Designing a minibinder against a DUF6646 family protein from Lutimonas

The surface this binder covers is a patch of beta strands, flanked by glycine-rich loops and a short helical stretch. It is largely nonpolar, with a few polar side chains and exposed backbone groups. It belongs to a DUF6646 family protein from Lutimonas, and the sequence used may be just one domain of that protein.

The target: MKNIFFTLGFVLFSFTGFSQSYEGKSDSKISIGYEAYGFGNGIKAAYDYGLSDMFSIGGGGTVYFSGDENDYLLFVRSQLHLGIALDLPRKFDLYPGLQIGYLSSEKIGVAGYLGLRYFVSKKVGIYAEIGNTGSIGLSINV

The starting binder, a helical design of 81 residues: DEERREMKREAKLIVAYVAEIALYNATAALKKQYGLSNEEVRRIYEGGAEFIRRLFGEVKDEPLREARLARLEALKEELLQ

Co-folded model of the target and the binder:
Amino acid sequence: MKNIFFTLGFVLFSFTGFSQSYEGKSDSKISIGYEAYGFGNGIKAAYDYGLSDMFSIGGGGTVYFSGDENDYLLFVRSQLHLGIALDLPRKFDLYPGLQIGYLSSEKIGVAGYLGLRYFVSKKVGIYAEIGNTGSIGLSINV
Amino acid sequence: DEERREMKREAKLIVAYVAEIALYNATAALKKQYGLSNEEVRRIYEGGAEFIRRLFGEVKDEPLREARLARLEALKEELLQ
């Protein structure tokens, strides 16, 4: 029964000319944003690739403006995209995420967050991610 | 129909609770990183909690509502220490 609803939702979202915030398998996004807190504050960039209808994997880095301990973070991450499961409007996606990375202080940095993404056009969206790190920025479908 | 509505309601409850836990972690990290006062922490946390409640609303027949609210209140008090 729940598989029927996912199938119908997927078919309905396949309309030509409409963009989805998370497009499922092969979804490809570049994001750039301001990381306001966590291991420092700075500029974050990431690439995320959809492995399935709900999971993406990605990686990137953060360069910190003025950190006591860290100049940069290099990370990998995974996100669980809940837009379809929560029946969100097509332009929205809500995604818990887990991020693991290497800090320039030679420590492992682990982050967990809840993210929200909204696409204002087919190509460009805005995102916010909050947790033990926090960032806000732009996402571009590529 | 009824099974789908129940799953959606449960998902909303879980996500709202996860959002409030994420708010706690965010506020604690901000307090540590920027040296926020208890008044600033209270404003951020209470503002964020109100936003989450407006976004997800009240759910009828929420199981363990009192326990959830007590835990969230305990987290807020911890931040203000």

Every structure and effect described here is a computed prediction, and none has been tested in the lab. The starting design meets the target through its first helix, running from binder Lys8, beside target Asp87, to binder Tyr34, beside target Ala36. Substitutions always refer to the binder, and each trial is compared with the baseline, the best design up to that point.

1. Binder Glu3 has no lasting contact with the target, Ala29 rests against target Tyr37, and Tyr34 hydrogen-bonds to the backbone of target Ala36. True or false: with E3I, A29Q and Y34W, the binder is predicted to bind less well than the baseline. True, and by a wide margin. The variant has no reliable placement on the target. Tryptophan lacks the tyrosine hydroxyl, a plausible cause, but three simultaneous substitutions leave the blame unsettled.

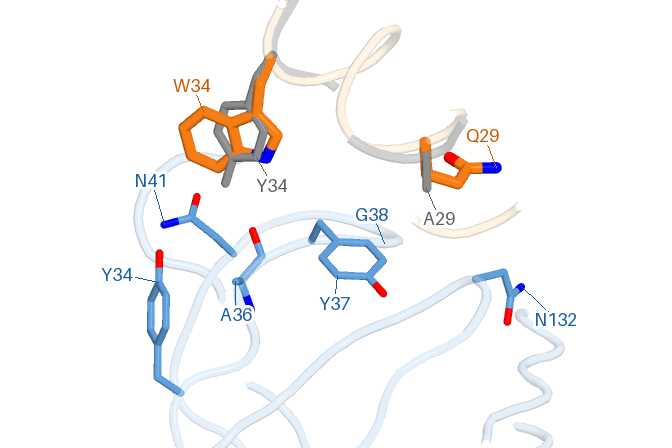
Y34W and A29Q overlaid on the earlier pose near target Ala36, Tyr37 and Gly38, with old side chains gray, new ones orange and target residues blue. In every panel, a dashed line is a polar contact in that particular model; the text goes by what most predictions agree on, which may be fewer bonds.

2. If we make Y34M alone, changing the residue that bonds to target Ala36, do we lose affinity? Yes, predicted affinity falls sharply, and no convincing complex emerges. Methionine offers a flexible, greasy chain with no hydrogen-bond donor. This suggests that the tyrosine's bond to the target backbone, perhaps helped by its rigid ring, holds this end of the helix in place.

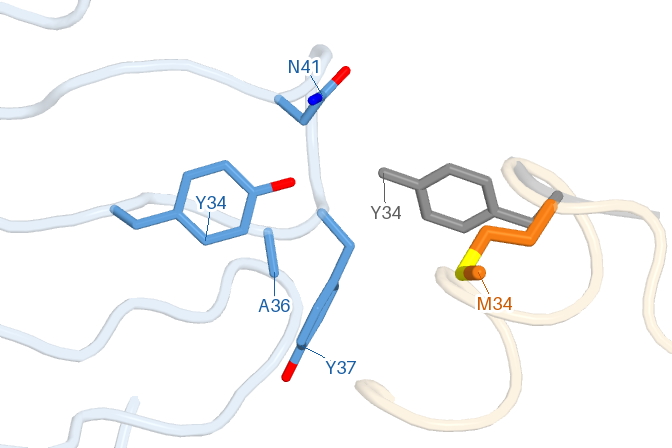
Y34M overlaid on the earlier pose, near target Ala36, Tyr37 and Asn41.

3. Binder Gln33 lies against target Tyr37 and Gly40 and hydrogen-bonds to the backbone of Gly38 and Gly40. Does Q33E help or hurt? It hurts predicted binding badly, leaving the binder's position uncertain. Glutamate has nearly the same shape as glutamine, but it is charged and cannot donate a hydrogen bond. The target's loop probably needs the amide as a partner for its backbone.

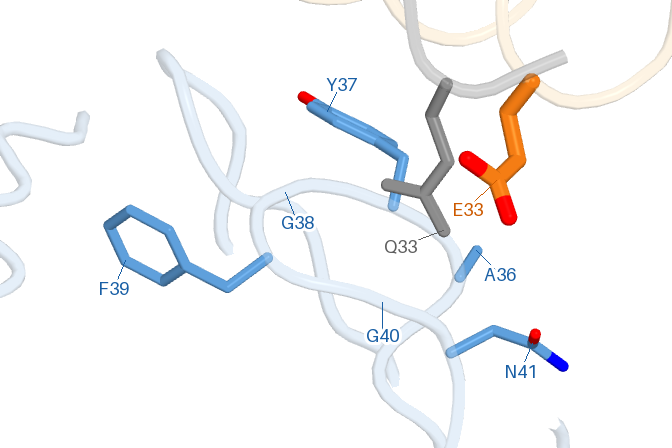
Q33E beside target Tyr37, Gly38 and Gly40.

4. Binder Asn25 only grazes target Gly131 and Asn132. Is N25K an upgrade or a downgrade? A predicted downgrade, with no dependable pose to inspect. A long, positively charged chain may fit poorly beside this loop, although such light original contacts offer little explanation.

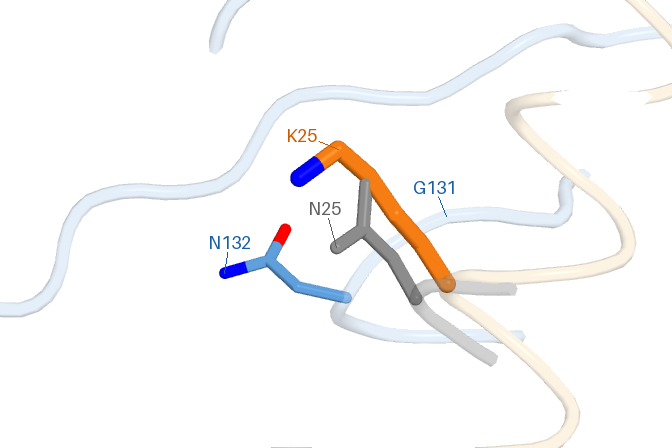
N25K near target Gly131 and Asn132.

5. Binder Ala22 sits at the edge of contact with target Ile130 and Gly131. Does A22L make this a better binder? No, the prediction is a worse one, and its docking becomes unclear. Leucine suits a nonpolar neighbor in principle, but the helix may lie too close to the target here to leave room for it.

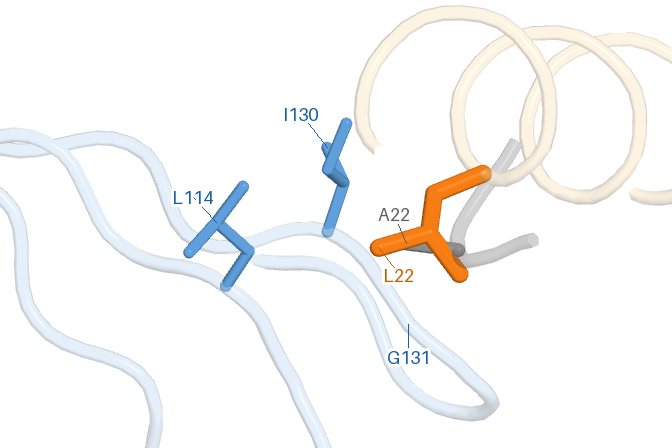
A22L facing target Leu114, Ile130 and Gly131.

6. One helical turn beyond Ala22 and its light contacts, binder Ala26 touches target Tyr37 and shares a backbone-to-backbone hydrogen bond with Gly131. True or false: A22I with A26W lowers predicted affinity. True, it drops steeply, and the model cannot settle on a complex. A bond between two backbones requires a close approach, which either bulky newcomer could obstruct.

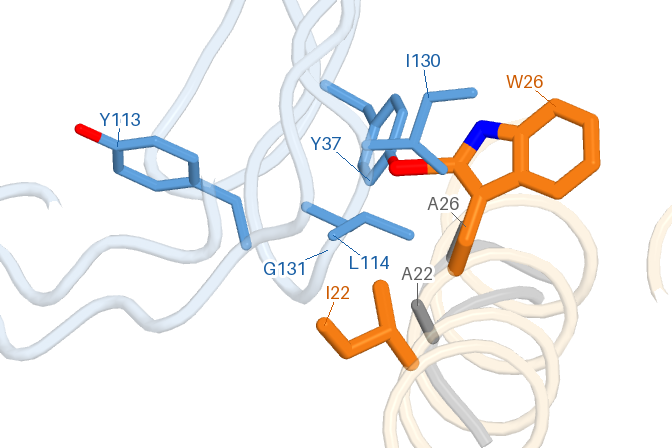
A26W and A22I near target Tyr37, Ile130 and Gly131.

7. If we make A22V, A26N and L30A, changing both alanines and a leucine that leans on target Tyr37, do we lose affinity? Yes, the predicted loss is large, and no trustworthy pose remains. The set adds bulk at two close-lying positions while removing nonpolar surface from a third. Any of these could contribute.

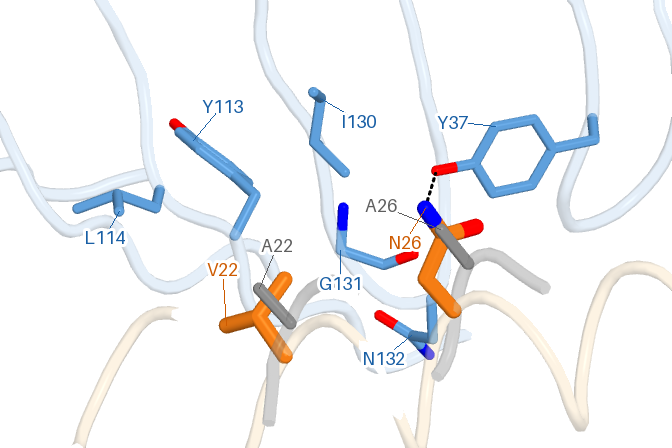
A26N and A22V near target Tyr37, Ile130 and Gly131.

8. Binder Arg4 makes no consistent target contact, while Gln33 bonds to the target's Gly38 and Gly40. Do R4F and Q33M help or hurt? They hurt a great deal in the prediction, and the binding mode is unresolved. Methionine, like glutamate earlier, cannot donate a side-chain hydrogen bond. That points toward position 33, though R4F is not tested separately.

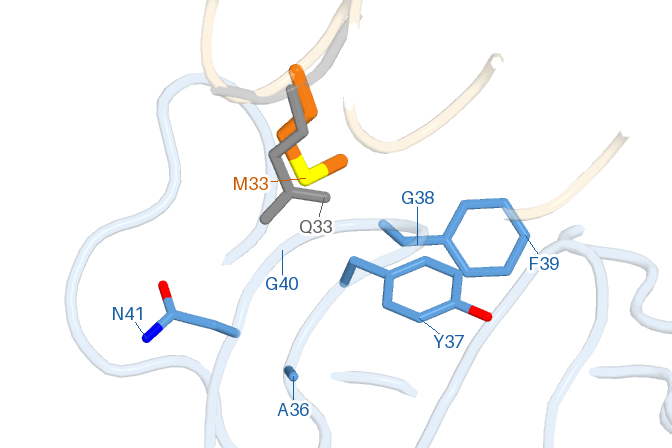
Q33M overlaid on the earlier pose, beside target Tyr37, Gly38 and Gly40.

9. Binder Tyr24 is on the first helix but has no steady partner on the target. Is Y24F an upgrade or a downgrade? A predicted upgrade, and it becomes the baseline. Phe24 also stays clear of the target, yet contacts shift elsewhere. Binder Met7 and Ala11 now touch target Ala85, and Lys8 touches Leu86, while Val15 leaves Leu86 and Gln33 loses its bond to Gly40. Removing the hydroxyl may subtly change how the helix sits, but no direct contact explains the gain.

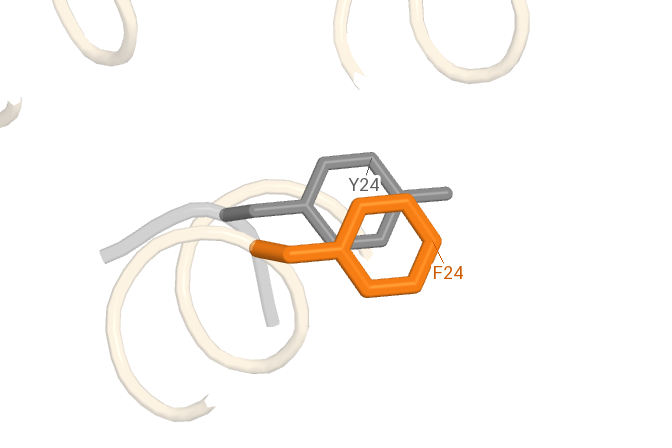
Y24F, with no target residue close enough to be drawn.

10. In this baseline, binder Ala19 brushes target Leu114, Asn25 rests on Asn132, and Tyr34 bonds to Ala36. Do A19I, N25T and Y34V make a better binder? No, a much worse one is predicted, without a credible pose. Valine cannot reproduce the tyrosine's hydrogen bond. All three new residues also branch next to the backbone, which helices tend to disfavor, so the causes cannot be separated.

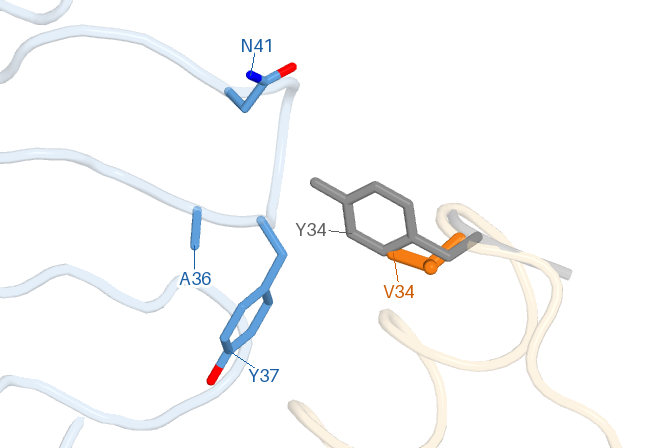
Y34V overlaid on the earlier pose, near target Ala36, Tyr37 and Asn41.

11. Binder Ala26 sets its methyl group against target Tyr37 and bonds through its backbone to Gly131. True or false: with A26G, the binder is expected to hold on less well. True, it is modelled as weaker. The backbone bond survives, but the contact with Tyr37 disappears. Even one methyl group seems to count here, and glycine may also loosen the helix.

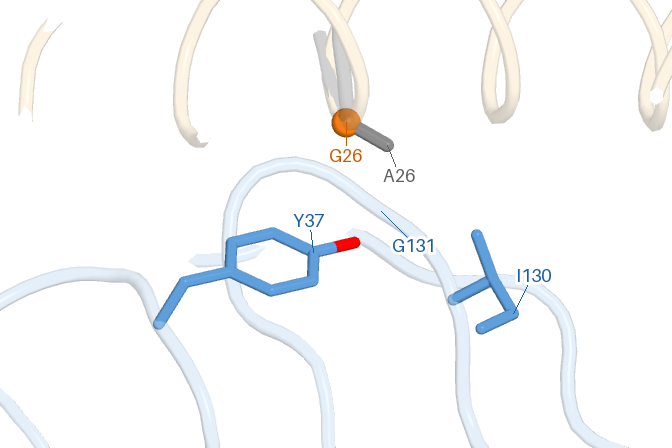
A26G near target Tyr37, Ile130 and Gly131.

12. Binder Ala22 skims target Leu114, Ile130 and Gly131, and Leu30 presses on Tyr37. If we make A22V and L30I, do we lose affinity? Yes, computed affinity falls a long way. Val22 does settle against Leu114 and Ile130, and Ile30 still meets Tyr37. However, binder Lys8, Ala11 and Val18 lose their contacts with target Leu86, Ala85 and Pro96, respectively. The added bulk at 22 may lever the helix away, though L30I could share the responsibility.

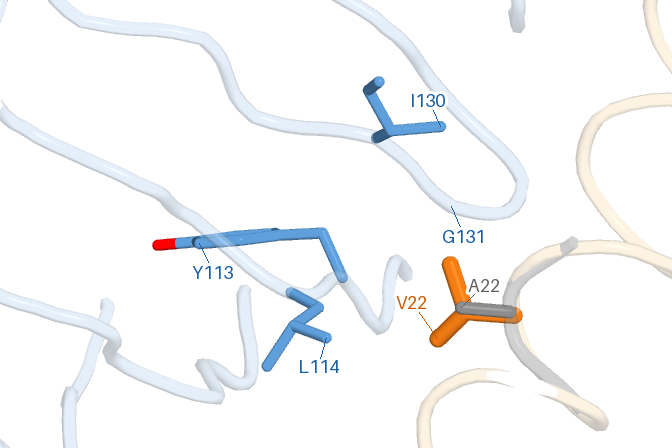
A22V against target Leu114 and Ile130, with the old binder overlaid on the new pose.

13. Do A22R and N25K, replacing the alanine near target Ile130 and the asparagine on target Asn132, help or hurt? They hurt predicted binding severely, and the model finds no clear way to seat the binder. Lysine at 25 has already fared poorly alone, and arginine probably adds crowding and an unwelcome charge beside nonpolar residues.

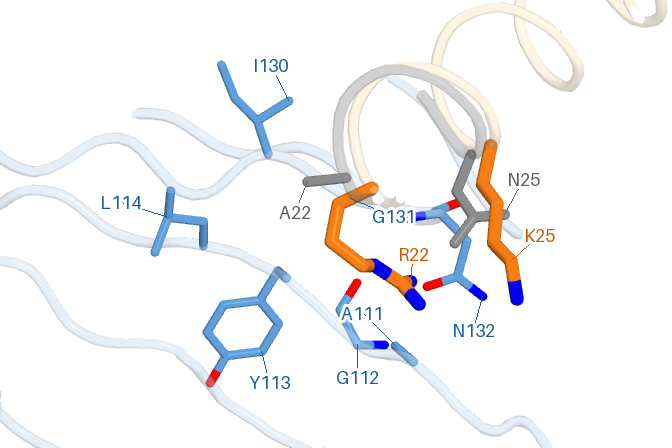
A22R and N25K overlaid on the earlier pose, near target Leu114, Ile130, Gly131 and Asn132.

14. Binder Ala29 touches target Tyr37, whereas Glu10 and, on the third helix, Leu75 have no regular target contacts. Is the combination of E10L, A29Q and L75R an upgrade or a downgrade? A large predicted upgrade, and all three enter the baseline. Gln29 keeps the Tyr37 contact, reaches target Gly38 and hydrogen-bonds to its backbone. Leu10 and Arg75 remain out of contact. Elsewhere, binder Lys8 gains a salt bridge with target Asp87 and Ile14 meets Leu82, while Met7 leaves Ala85. The new amide bond is an attractive explanation, but it is not isolated. The result does suggest that A29Q was not the main problem in trial 1.

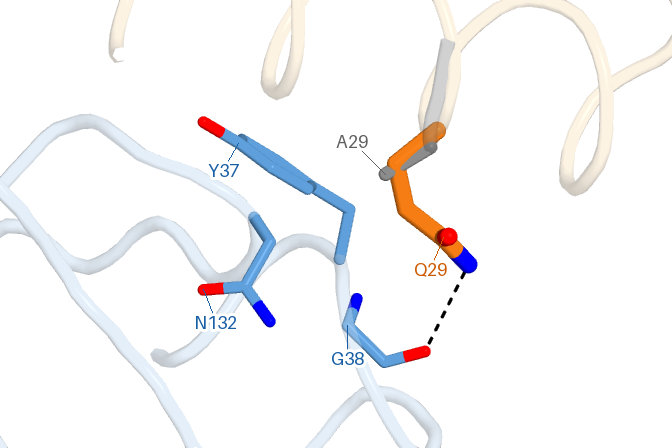
A29Q beside target Tyr37, Gly38 and Asn132.

15. Binder Lys8 now lies against target Leu86 and Asp87, forming a salt bridge with the latter, and Ala26 still meets Tyr37 and Gly131. Do K8E and A26Y make a better binder? No, a far weaker one is expected. Glu8 loses the salt bridge and only brushes target Ala85 and Leu86. Tyr26 keeps the backbone bond and touches Tyr37 and Ile130, but binder Gln29 loses its hold on Gly38. Repulsion from Asp87 and crowding around the new ring are both plausible.

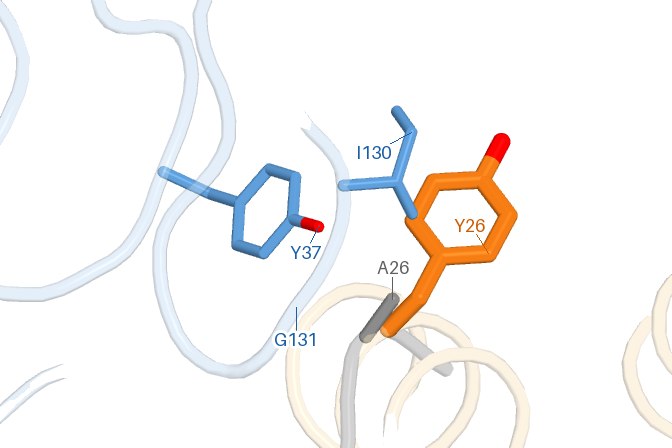
A26Y near target Tyr37, Ile130 and Gly131.

16. Binder Val15 rests on target Leu94, and Ala26 sits by Tyr37 and Gly131. True or false: V15I with A26I leaves the binder with lower predicted affinity. True, much lower, and its placement is no longer reliable. V15I adds just one carbon, so suspicion falls more on the branched side chain at the snug position 26, although neither is tried alone.

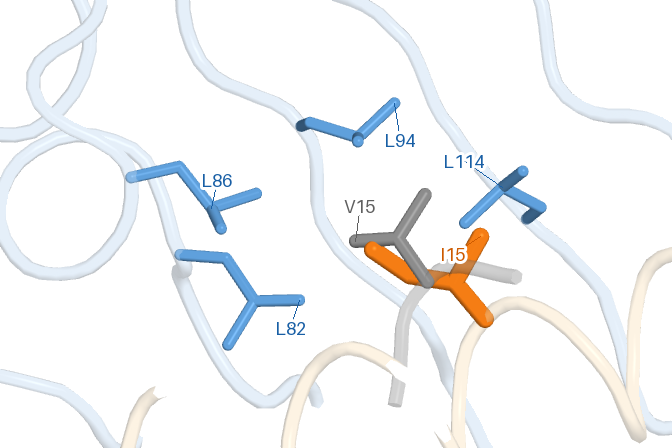
V15I among target Leu82, Leu86, Leu94 and Leu114.

17. Binder Asn25 touches target Asn132, while Phe56, on the second helix, has no persistent target contact. If we make N25D and F56Y, do we lose affinity? No, we are predicted to gain it, and both join the baseline. Asp25 still lies against Asn132, and Tyr56 stays off the interface. Aspartate preserves the compact shape and may suit the neighboring amide, but no new bond appears to explain the gain, and either substitution could be responsible.

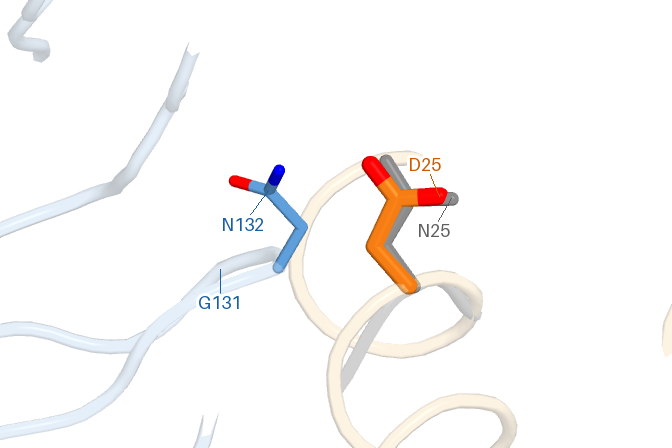
N25D beside target Gly131 and Asn132.

18. Binder Lys8 pairs with target Asp87 at one end of the interface, and Tyr34 bonds to Ala36 at the other. Do K8E and Y34H help or hurt? They hurt heavily in the model, which yields no well-defined complex. Glutamate would put like charges together, and histidine, though able to hydrogen-bond, has a shorter reach than tyrosine. Both ends may be loosened at once.

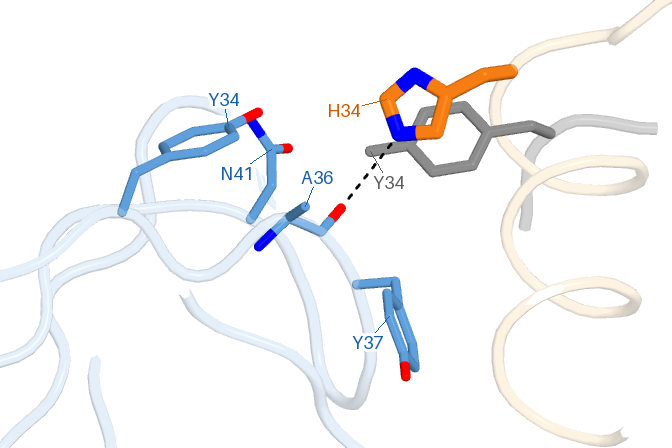
Y34H near the target's Tyr34, Ala36, Tyr37 and Asn41.

19. Binder Asp25 sits against target Asn132. Is D25Y an upgrade or a downgrade? A predicted downgrade, so aspartate stays. Tyr25 still touches Asn132, but its large ring gains no further partner. Together with the lysine result, this hints that the loop prefers a short polar neighbor, possibly a negatively charged one.

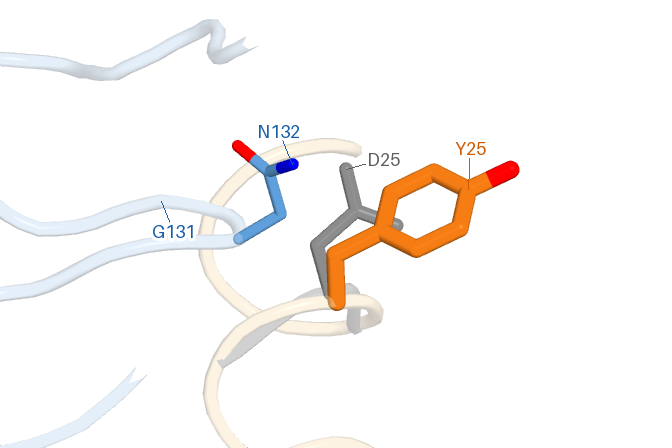
D25Y beside target Gly131 and Asn132.

The best design overall is the one from trial 17, carrying E10L, Y24F, N25D, A29Q, F56Y and L75R. It is predicted to bind far better than the starting design, and its interface is modelled with confidence.

The final binder: DEERREMKRLAKLIVAYVAEIALFDATAQLKKQYGLSNEEVRRIYEGGAEFIRRLYGEVKDEPLREARLARLEARKEELLQ

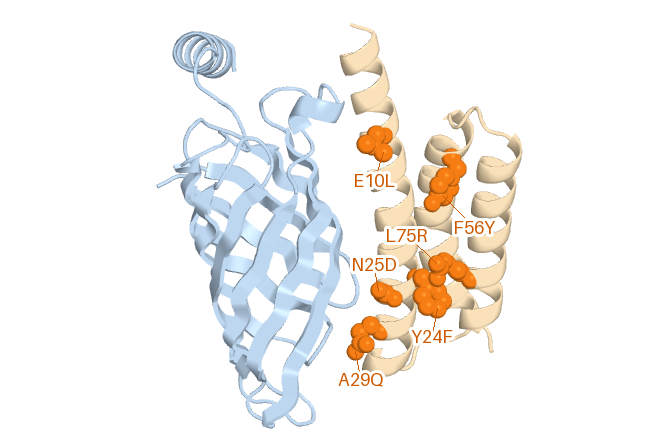
The final complex, with the target pale blue, the binder pale orange and the side chains that differ from the start shown as orange spheres.

What does this target want from a binder? The predictions favor one long helix with hydrogen-bonding side chains aimed at the backbone around target Tyr37. Binder Tyr34 bonds to Ala36 and Gln33 to Gly38, and single substitutions at either position are very costly. Gln29 adds another bond to Gly38, and nonpolar Leu30 helps cover the Tyr37 ring.

In the middle, the predictions favor small residues. Alanine at binder position 26 touches target Tyr37 while letting the backbone bond to Gly131, and alanine at 22 appears to leave room for that approach. Position 25 does best with a short polar residue, aspartate or asparagine, beside target Asn132. Toward the start of the helix, modest nonpolar side chains cover the target's greasy patch, with Val18 on Pro96 and Leu114, Val15 on Leu94, and Ala11 on Leu86. Binder Lys12 also rests on Leu86, and Lys8 supplies a positive charge for Asp87.

The modelled results argue against replacing Gln33 or Tyr34, adding bulk at 22 or 26, trimming 26 to glycine, and putting lysine or tyrosine at 25. A negative charge at 8 also looks unfavorable, though it is only tried alongside other substitutions. Positions off the interface still deserve attention, since phenylalanine at 24 improves predicted binding with no steady target contact of its own.